# Side-chain mutations at the interface between a minibinder and an AMP-binding enzyme

Target, an AMP-binding enzyme from Phenylobacterium sp.: MVDDLVRNRTEDGAADILTVGGVRIDAGEIERVIEGHDSVAEAACVGAADGVHAYVVVASDARATDVLEADLKGLVRRDVGPAAAPVEVRFLSGLPRAKSGAVVRRILRKVAAGDLSNLGDPASLVEPAVLDELLKSPASA

Starting design, a 67-residue minibinder: SYERELERLYLRAAREIRAASTREEKRALLRKFRREVRALRRANGGGDKEQWFMRLEKIRKLEALVQ

Folding the sequences together gives this model.
Amino acid sequence: MVDDLVRNRTEDGAADILTVGGVRIDAGEIERVIEGHDSVAEAACVGAADGVHAYVVVASDARATDVLEADLKGLVRRDVGPAAAPVEVRFLSGLPRAKSGAVVRRILRKVAAGDLSNLGDPASLVEPAVLDELLKSPASA
Amino acid sequence: SYERELERLYLRAAREIRAASTREEKRALLRKFRREVRALRRANGGGDKEQWFMRLEKIRKLEALVQ
């Protein structure tokens, strides 16, 4: 259970700080660790009431599998800490990006919170189809 | 500049991949390039569409060399 969640806007994407059982968890640190994995092309992490959600695009020479998900969670446990290990991982074909190329974390935060309303105009994104993907139920749900 | 640094990284990666003996070595060099590009992106504050497109284009060219 998340005790506290502080949202900061930064150009680096280091935005959300959570406190879980008295332990500080930096979603930006989790994001950097996940992006360091050789099977990951891109990642974006946001905080929600139930913890950190990681949205992951796999590299072209890799596949989005349960094994990779477990490997990423293990990497987070090892390199960030056991309090961060319950990160929720969701694989996507791409991240929602504004025309500037910046990841639109507001959309990801709403999706992570279960709020699929008012995600914005699909035409404002480089790849509008990513919104359709985000609106679908996760594959195993 | 970002563009000049990205081009420098790309040309080095392409040279290394062409010189590599095995597909496994080529894949490792492509992963190295991805890591370098991520570091470059973070050092330059974030992306705009042109910068993101340039990274994608370079990655796809290197993927073709790995094939």
């Amino acid at each position: 259970m998340v005790d506290d969640l502080v949202r900061n806007r930064t150009e680096d994407g280091a935005a959300d700080i959570l406190t879980v059982g008295g332990v500080r968890i930096d979603a930006g640190e989790i994001e950097r660790v996940i992006e360091g994995h050789d099977s990951v092309a891109e990642a974006a992490c946001v905080g929600a009431a139930d913890g950190v959600h990681a949205y992951v695009v796999v590299a072209s020479d890799a596949r989005a599998t349960d094994v990779l998900e477990a490997d990423l969670k293990g990497l987070v446990r090892r390199d960030v800490g056991p309090a961060a290990a319950p990160v929720e991982v969701r694989f996507l074909s791409g991240l929602p990006r504004a025309k500037s190329g910046a990841v639109v974390r507001r959309i990801l935060r709403k999706v992570a919170a279960g709020d699929l309303s008012n995600l914005g105009d699909p035409a404002s994104l480089v790849e509008p189809a990513v919104l359709d993907e985000l609106l679908k139920s996760p594959a195993s749900a | 500049s970002y563009e000049r640094e990205l081009e420098r990284l790309y040309l080095r990666a392409a040279r290394e991949i062409r010189a590599a003996s095995t597909r496994e070595e080529k894949r490792a060099l492509l992963r190295k390039f991805r890591r370098e590009v991520r570091a470059l992106r973070r050092a330059n504050g974030g992306g705009d569409k042109e910068q993101w497109f340039m990274r994608l284009e370079k990655i796809r060219k290197l993927e073709a060399l790995v094939q």

The site on the target had two chemically different parts. One was largely acidic, with E35 on a helix beside R32 and G36, A41 and E42 on a strand, and H37, D38, V40 and A59 to D61 in loops. The other was made of loop residues R97, K99 to A102 and V126. In the starting design, binder helix 2 presented R31, R34, R35, R38, R41 and R42 to the acidic part. Helix 3 met the other loops through K49 and W52, while its E63 hydrogen-bonded to target S60.

All structures and effects on binding were computed, not measured. Each variant was made from and compared with the working design, the highest-ranked sequence at that point.

## 1. K49P

K49P, in binder helix 3, gave a large predicted gain over the starting design. The lysine had rested against target S100, whereas the proline lay against G101 and A102. A compact, rigid ring may fit these small loop residues better than a long, flexible cation. The gain came even though binder R38 lost its hydrogen bond to the backbone of target V40. K49P was carried forward.

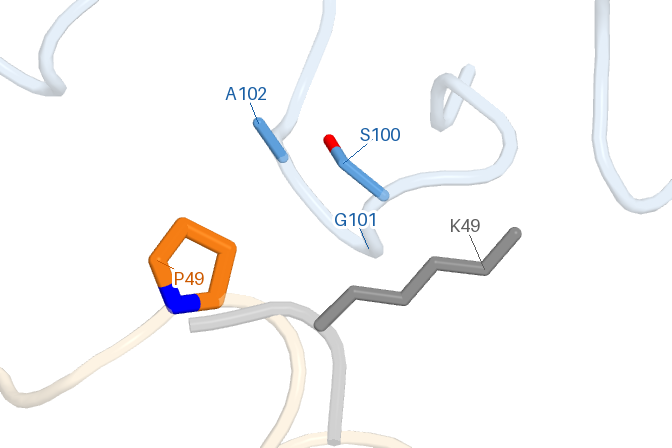
K49P with the earlier binder overlaid on the new pose, showing the old side chain in gray, the new one in orange and target S100, G101 and A102 in blue. Dashes in these pictures mark polar contacts in a single prediction; the text counts only contacts that most of the models share.

## 2. F53M

F53M, also in helix 3, produced a large predicted loss and was not kept. The phenylalanine had nestled against target K99, S100, G101 and V126. With methionine, the binder could not be placed reliably on the target. Both residues are hydrophobic, so the broad, flat shape of the ring probably mattered on this loop surface.

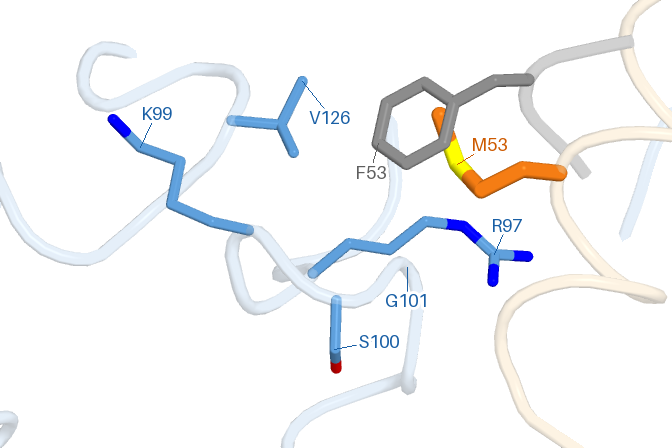
F53M with target R97, K99, S100, G101 and V126.

## 3. R41F

For R41F, in helix 2, the predicted loss was large. The arginine had formed a salt bridge with target E35, and the variant gave no dependable model of the complex. A bulky, uncharged ring is plausibly a poor partner for a carboxylate. The working design was unchanged.

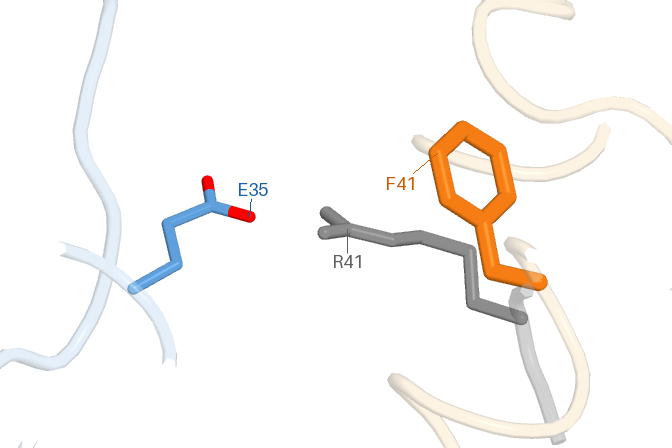
R41F beside target E35.

## 4. R34H

The helix 2 mutation R34H led to a large predicted loss and was set aside. Binder R34 had been salt-bridged to target D61, but with histidine the arrangement of the two chains became uncertain. Histidine is shorter and mostly uncharged at neutral pH, so it probably could not sustain the ion pair.

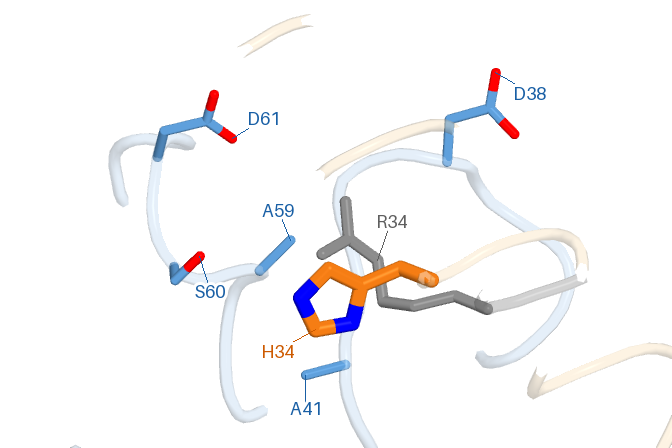
R34H with target D38, A41, A59, S60 and D61.

## 5. R34M

R34M also brought a large predicted loss, and arginine stayed in place. No trustworthy placement emerged from which to read new contacts. Methionine keeps much of arginine's length and flexibility but has no charge to offer target D61, suggesting that a long side chain alone was not enough here.

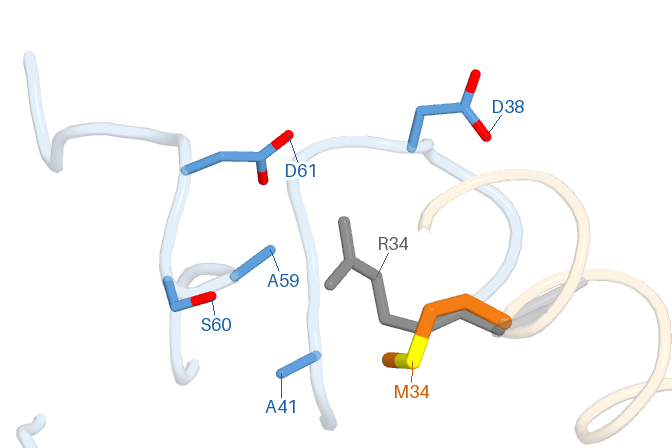
R34M overlaid on the earlier design's pose, with target D38, A41, A59, S60 and D61.

## 6. W52D

Introducing W52D into helix 3 caused a large predicted loss. The tryptophan had hydrogen-bonded to target E42 while lying against R97 and V126. The variant's binding mode was unresolved, but aspartate would remove most of that contact surface and could bring a negative charge close to E42. The mutation was dropped.

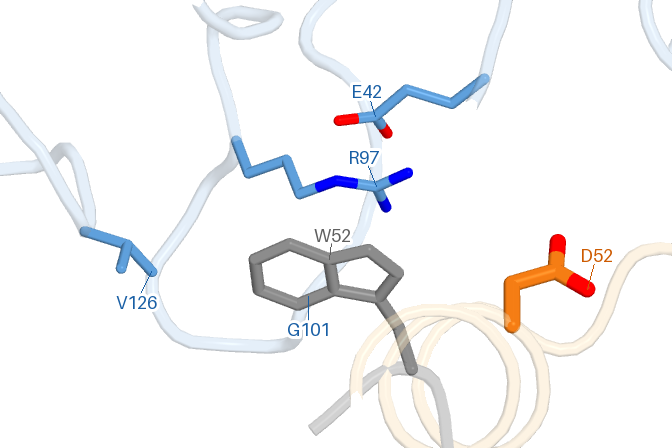
W52D with target E42, R97, G101 and V126.

## 7. L30M

L30M, in helix 2, resulted in a large predicted loss and was not retained. The leucine had only grazed target S60, yet the methionine variant could not be positioned with any certainty. So marginal a contact does not explain the result. Leucine may help support the binder's own fold, although this was not tested.

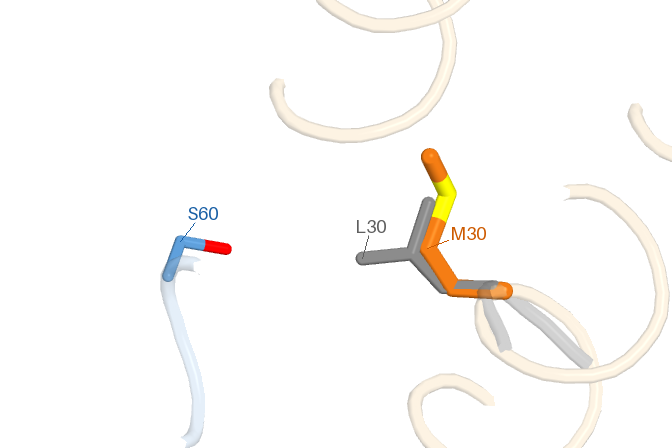
L30M beside target S60.

## 8. R4E

R4E, in helix 1, left predicted binding essentially unchanged. Neither arginine nor glutamate made a persistent contact with the target, which probably explains why reversing the charge mattered so little. Elsewhere, binder R42 came to rest against target R32, without evident benefit. The working design kept R4.

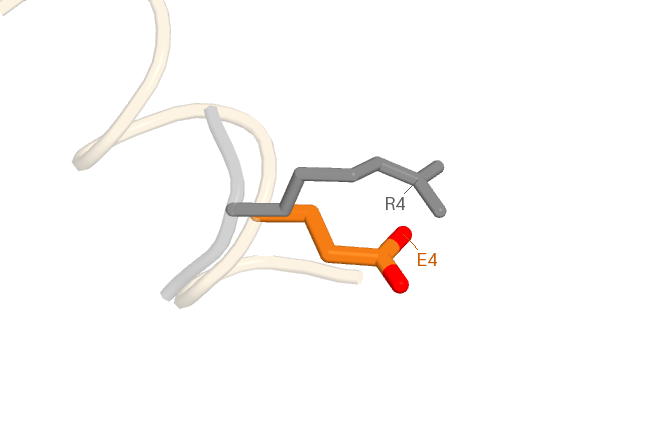
R4E, with no target residue near enough to be drawn.

## 9. W52L

With W52L, the outcome was a large predicted loss, and tryptophan was retained. The modelled complex was too uncertain to assign contacts. Leucine is hydrophobic, but it cannot donate a hydrogen bond to target E42 and offers less surface to R97 and V126. Together with W52D, this suggested a need for the indole's size, its NH group or both.

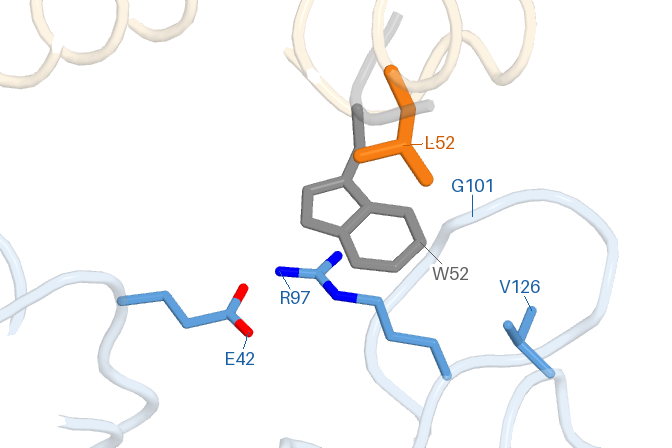
W52L with target E42, R97, G101 and V126.

## 10. R41N

R41N gave a predicted loss and was not adopted. The salt bridge to target E35 disappeared, and the asparagine found no lasting contact in its place. Although polar, asparagine is neutral and probably too short to reach the glutamate. The cost was smaller than with phenylalanine at this position.

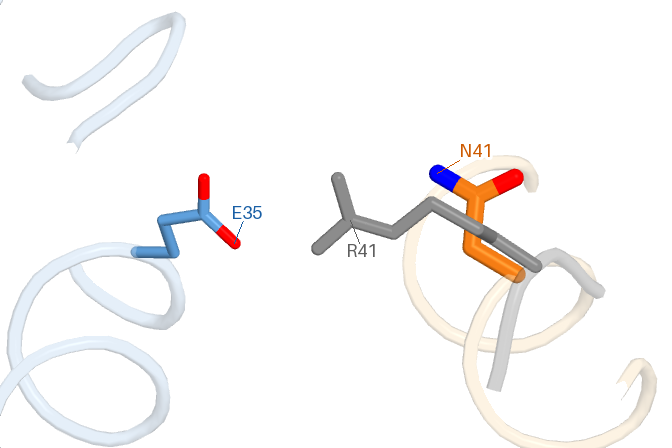
R41N beside target E35.

## 11. R41L

The R41L variant showed a large predicted loss, leaving the working design as it was. Its position on the target was poorly defined. Like phenylalanine and asparagine, leucine cannot reproduce the salt bridge to target E35. Both nonpolar residues fared worse than asparagine, perhaps because a hydrophobic group beside the carboxylate carried a further penalty.

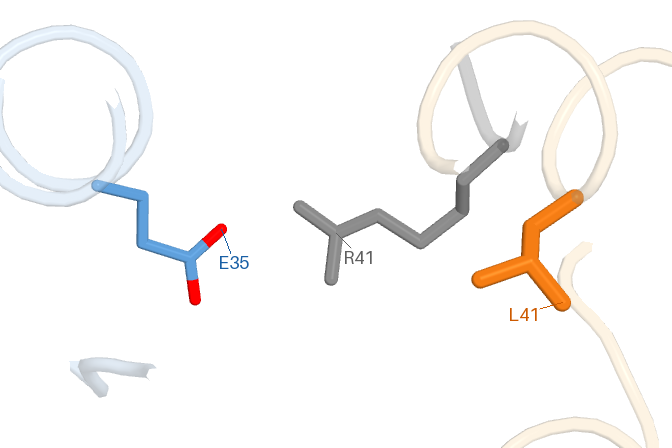
R41L beside target E35.

## 12. R41K

R41K yielded a predicted gain and joined K49P in the working design. Lysine preserved the salt bridge with target E35, supporting the inference that the uncharged replacements had suffered from the missing positive charge. The contacts do not show why lysine outranked arginine, though its shorter reach may suit the spacing better.

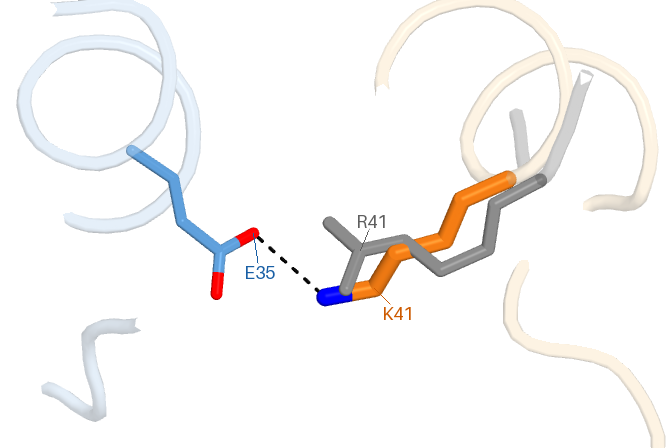
R41K beside target E35.

## 13. E63N

E63N, in helix 3, incurred a large predicted loss and was discarded. Asparagine still hydrogen-bonded to target S60, as glutamate had, but a backbone-to-backbone hydrogen bond between binder E50 and target S100 was lost. The shorter side chain may have shifted how the helix sat on the target. Removal of the charge could also have contributed.

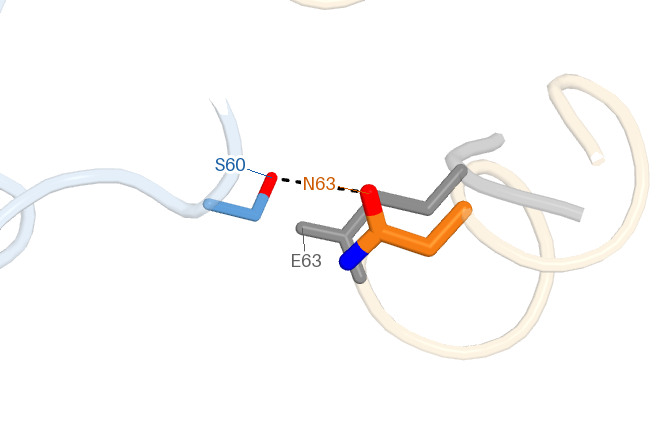
E63N beside target S60.

## 14. R31F

For the helix 2 mutation R31F, a large loss was predicted. The arginine had lain along target D38 and formed a salt bridge with D61, whereas the variant had no well-defined docking arrangement. A phenyl ring presumably could not replace a cation between these acidic residues. R31 was kept.

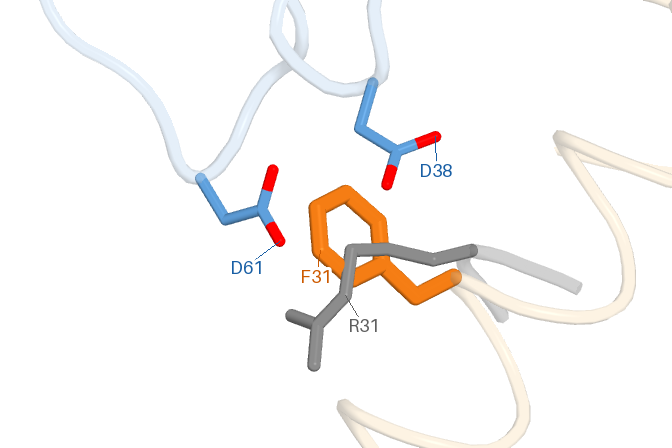
R31F with target D38 and D61.

## 15. R38K

R38K, in helix 2, produced a large predicted gain and was carried forward. The arginine had hydrogen-bonded to the backbone of target E35, touched G36 and formed a salt bridge with D38. Lysine instead lay against target E35 and hydrogen-bonded to the backbones of E35, H37 and V40.

Its compact ammonium group appears well suited to a cluster of backbone carbonyls where the target helix gives way to a loop. That fit seemingly outweighed the loss of both the salt bridge and the contact between binder R31 and target D38.

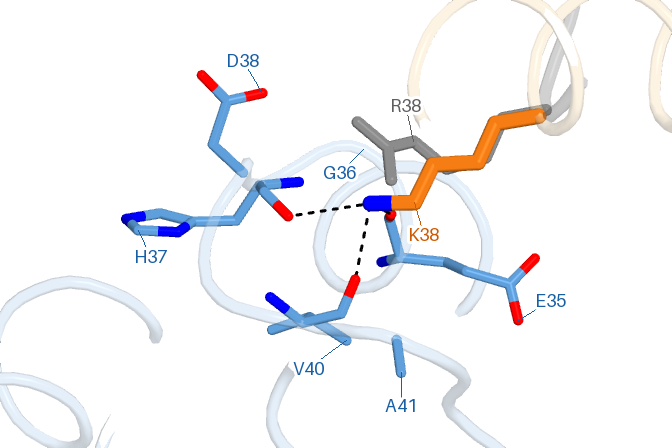
R38K with target E35, G36, H37, D38, V40 and A41.

## 16. R27L

Making R27L in helix 2 brought a predicted gain. The arginine had not engaged the target consistently, while the leucine settled against target D61. It probably added close contact at the edge of the site, and binder R31 and R34 still paired with the aspartate's charge. The mutation entered the working design.

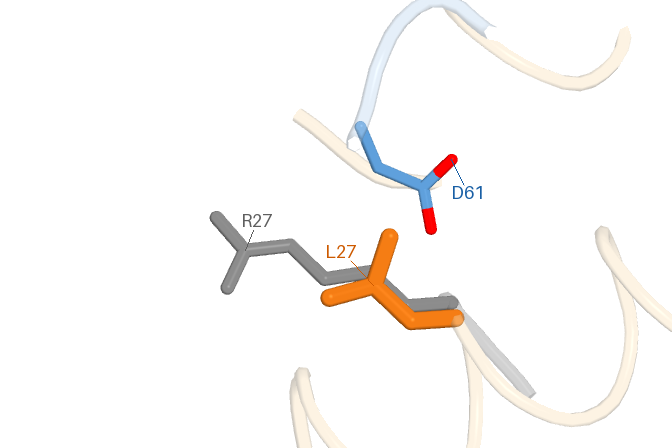
R27L beside target D61.

## 17. R34Y

R34Y returned a large predicted loss and was not kept. Tyrosine lay against target A41, A59 and S60 and hydrogen-bonded to both the backbone and side chain of S60. However, the salt bridge to target D61 was gone, as was the backbone hydrogen bond between binder E50 and target S100. As with histidine and methionine, the missing charge is a likely cause, and the new contacts evidently did not compensate.

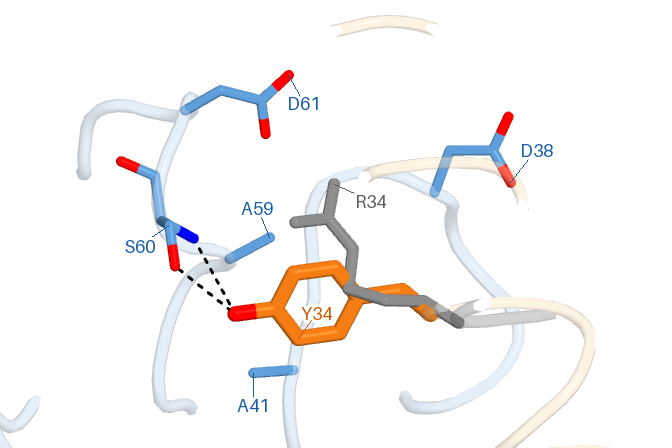
R34Y with target D38, A41, A59, S60 and D61.

## Final design and preferences of the site

The best design overall was R27L/R38K/R41K/K49P. It showed a large predicted gain over the starting design, and its interface was modelled with confidence.

Final sequence: SYERELERLYLRAAREIRAASTREEKLALLRKFRREVKALKRANGGGDPEQWFMRLEKIRKLEALVQ

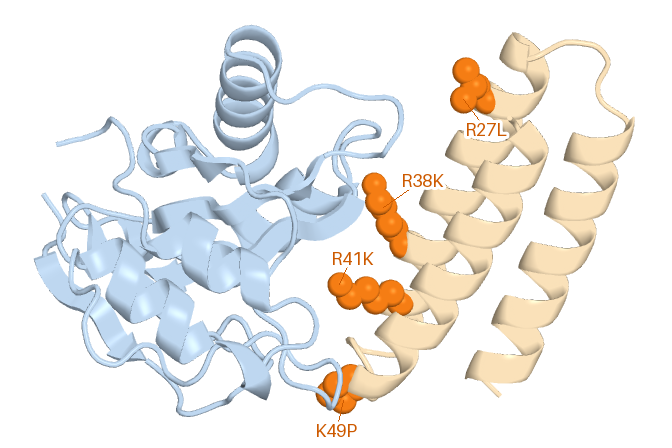
The whole final complex, with the target in pale blue, the binder in pale orange and the side chains changed by R27L/R38K/R41K/K49P as orange spheres.

Along binder helix 2, the predictions favored positive side chains facing the acidic part of the target. Binder R31 and R34 paired with target D61, binder R35 with target D38, and binder K41 with target E35. The choice of cation also mattered: lysine outranked arginine at position 41 and especially at 38, where it bonded to the target backbone. Leucine was favored over arginine at 27, where there was no salt bridge to give up. Binder R42 contacted target R32 and its backbone, but like R35 it was not varied, so its importance remained untested.

Along helix 3, the predictions favored rings against the target loops. These were proline at 49 against G101 and A102, tryptophan at 52 against R97 and V126 with a hydrogen bond to E42, and phenylalanine at 53 across K99 to G101 and V126. Glutamate was preferred to asparagine at 63, opposite target S60. The backbone hydrogen bond between binder E50 and target S100 appeared worth preserving, since it vanished in both E63N and R34Y, although neither variant isolated its effect.

The predictions argued against removing the positive charge at binder positions 31, 34 or 41, even in exchange for new contacts, and against replacing the aromatic residues at 52 and 53 with smaller, non-aromatic ones. They also disfavored methionine in place of L30, a residue that hardly met the target.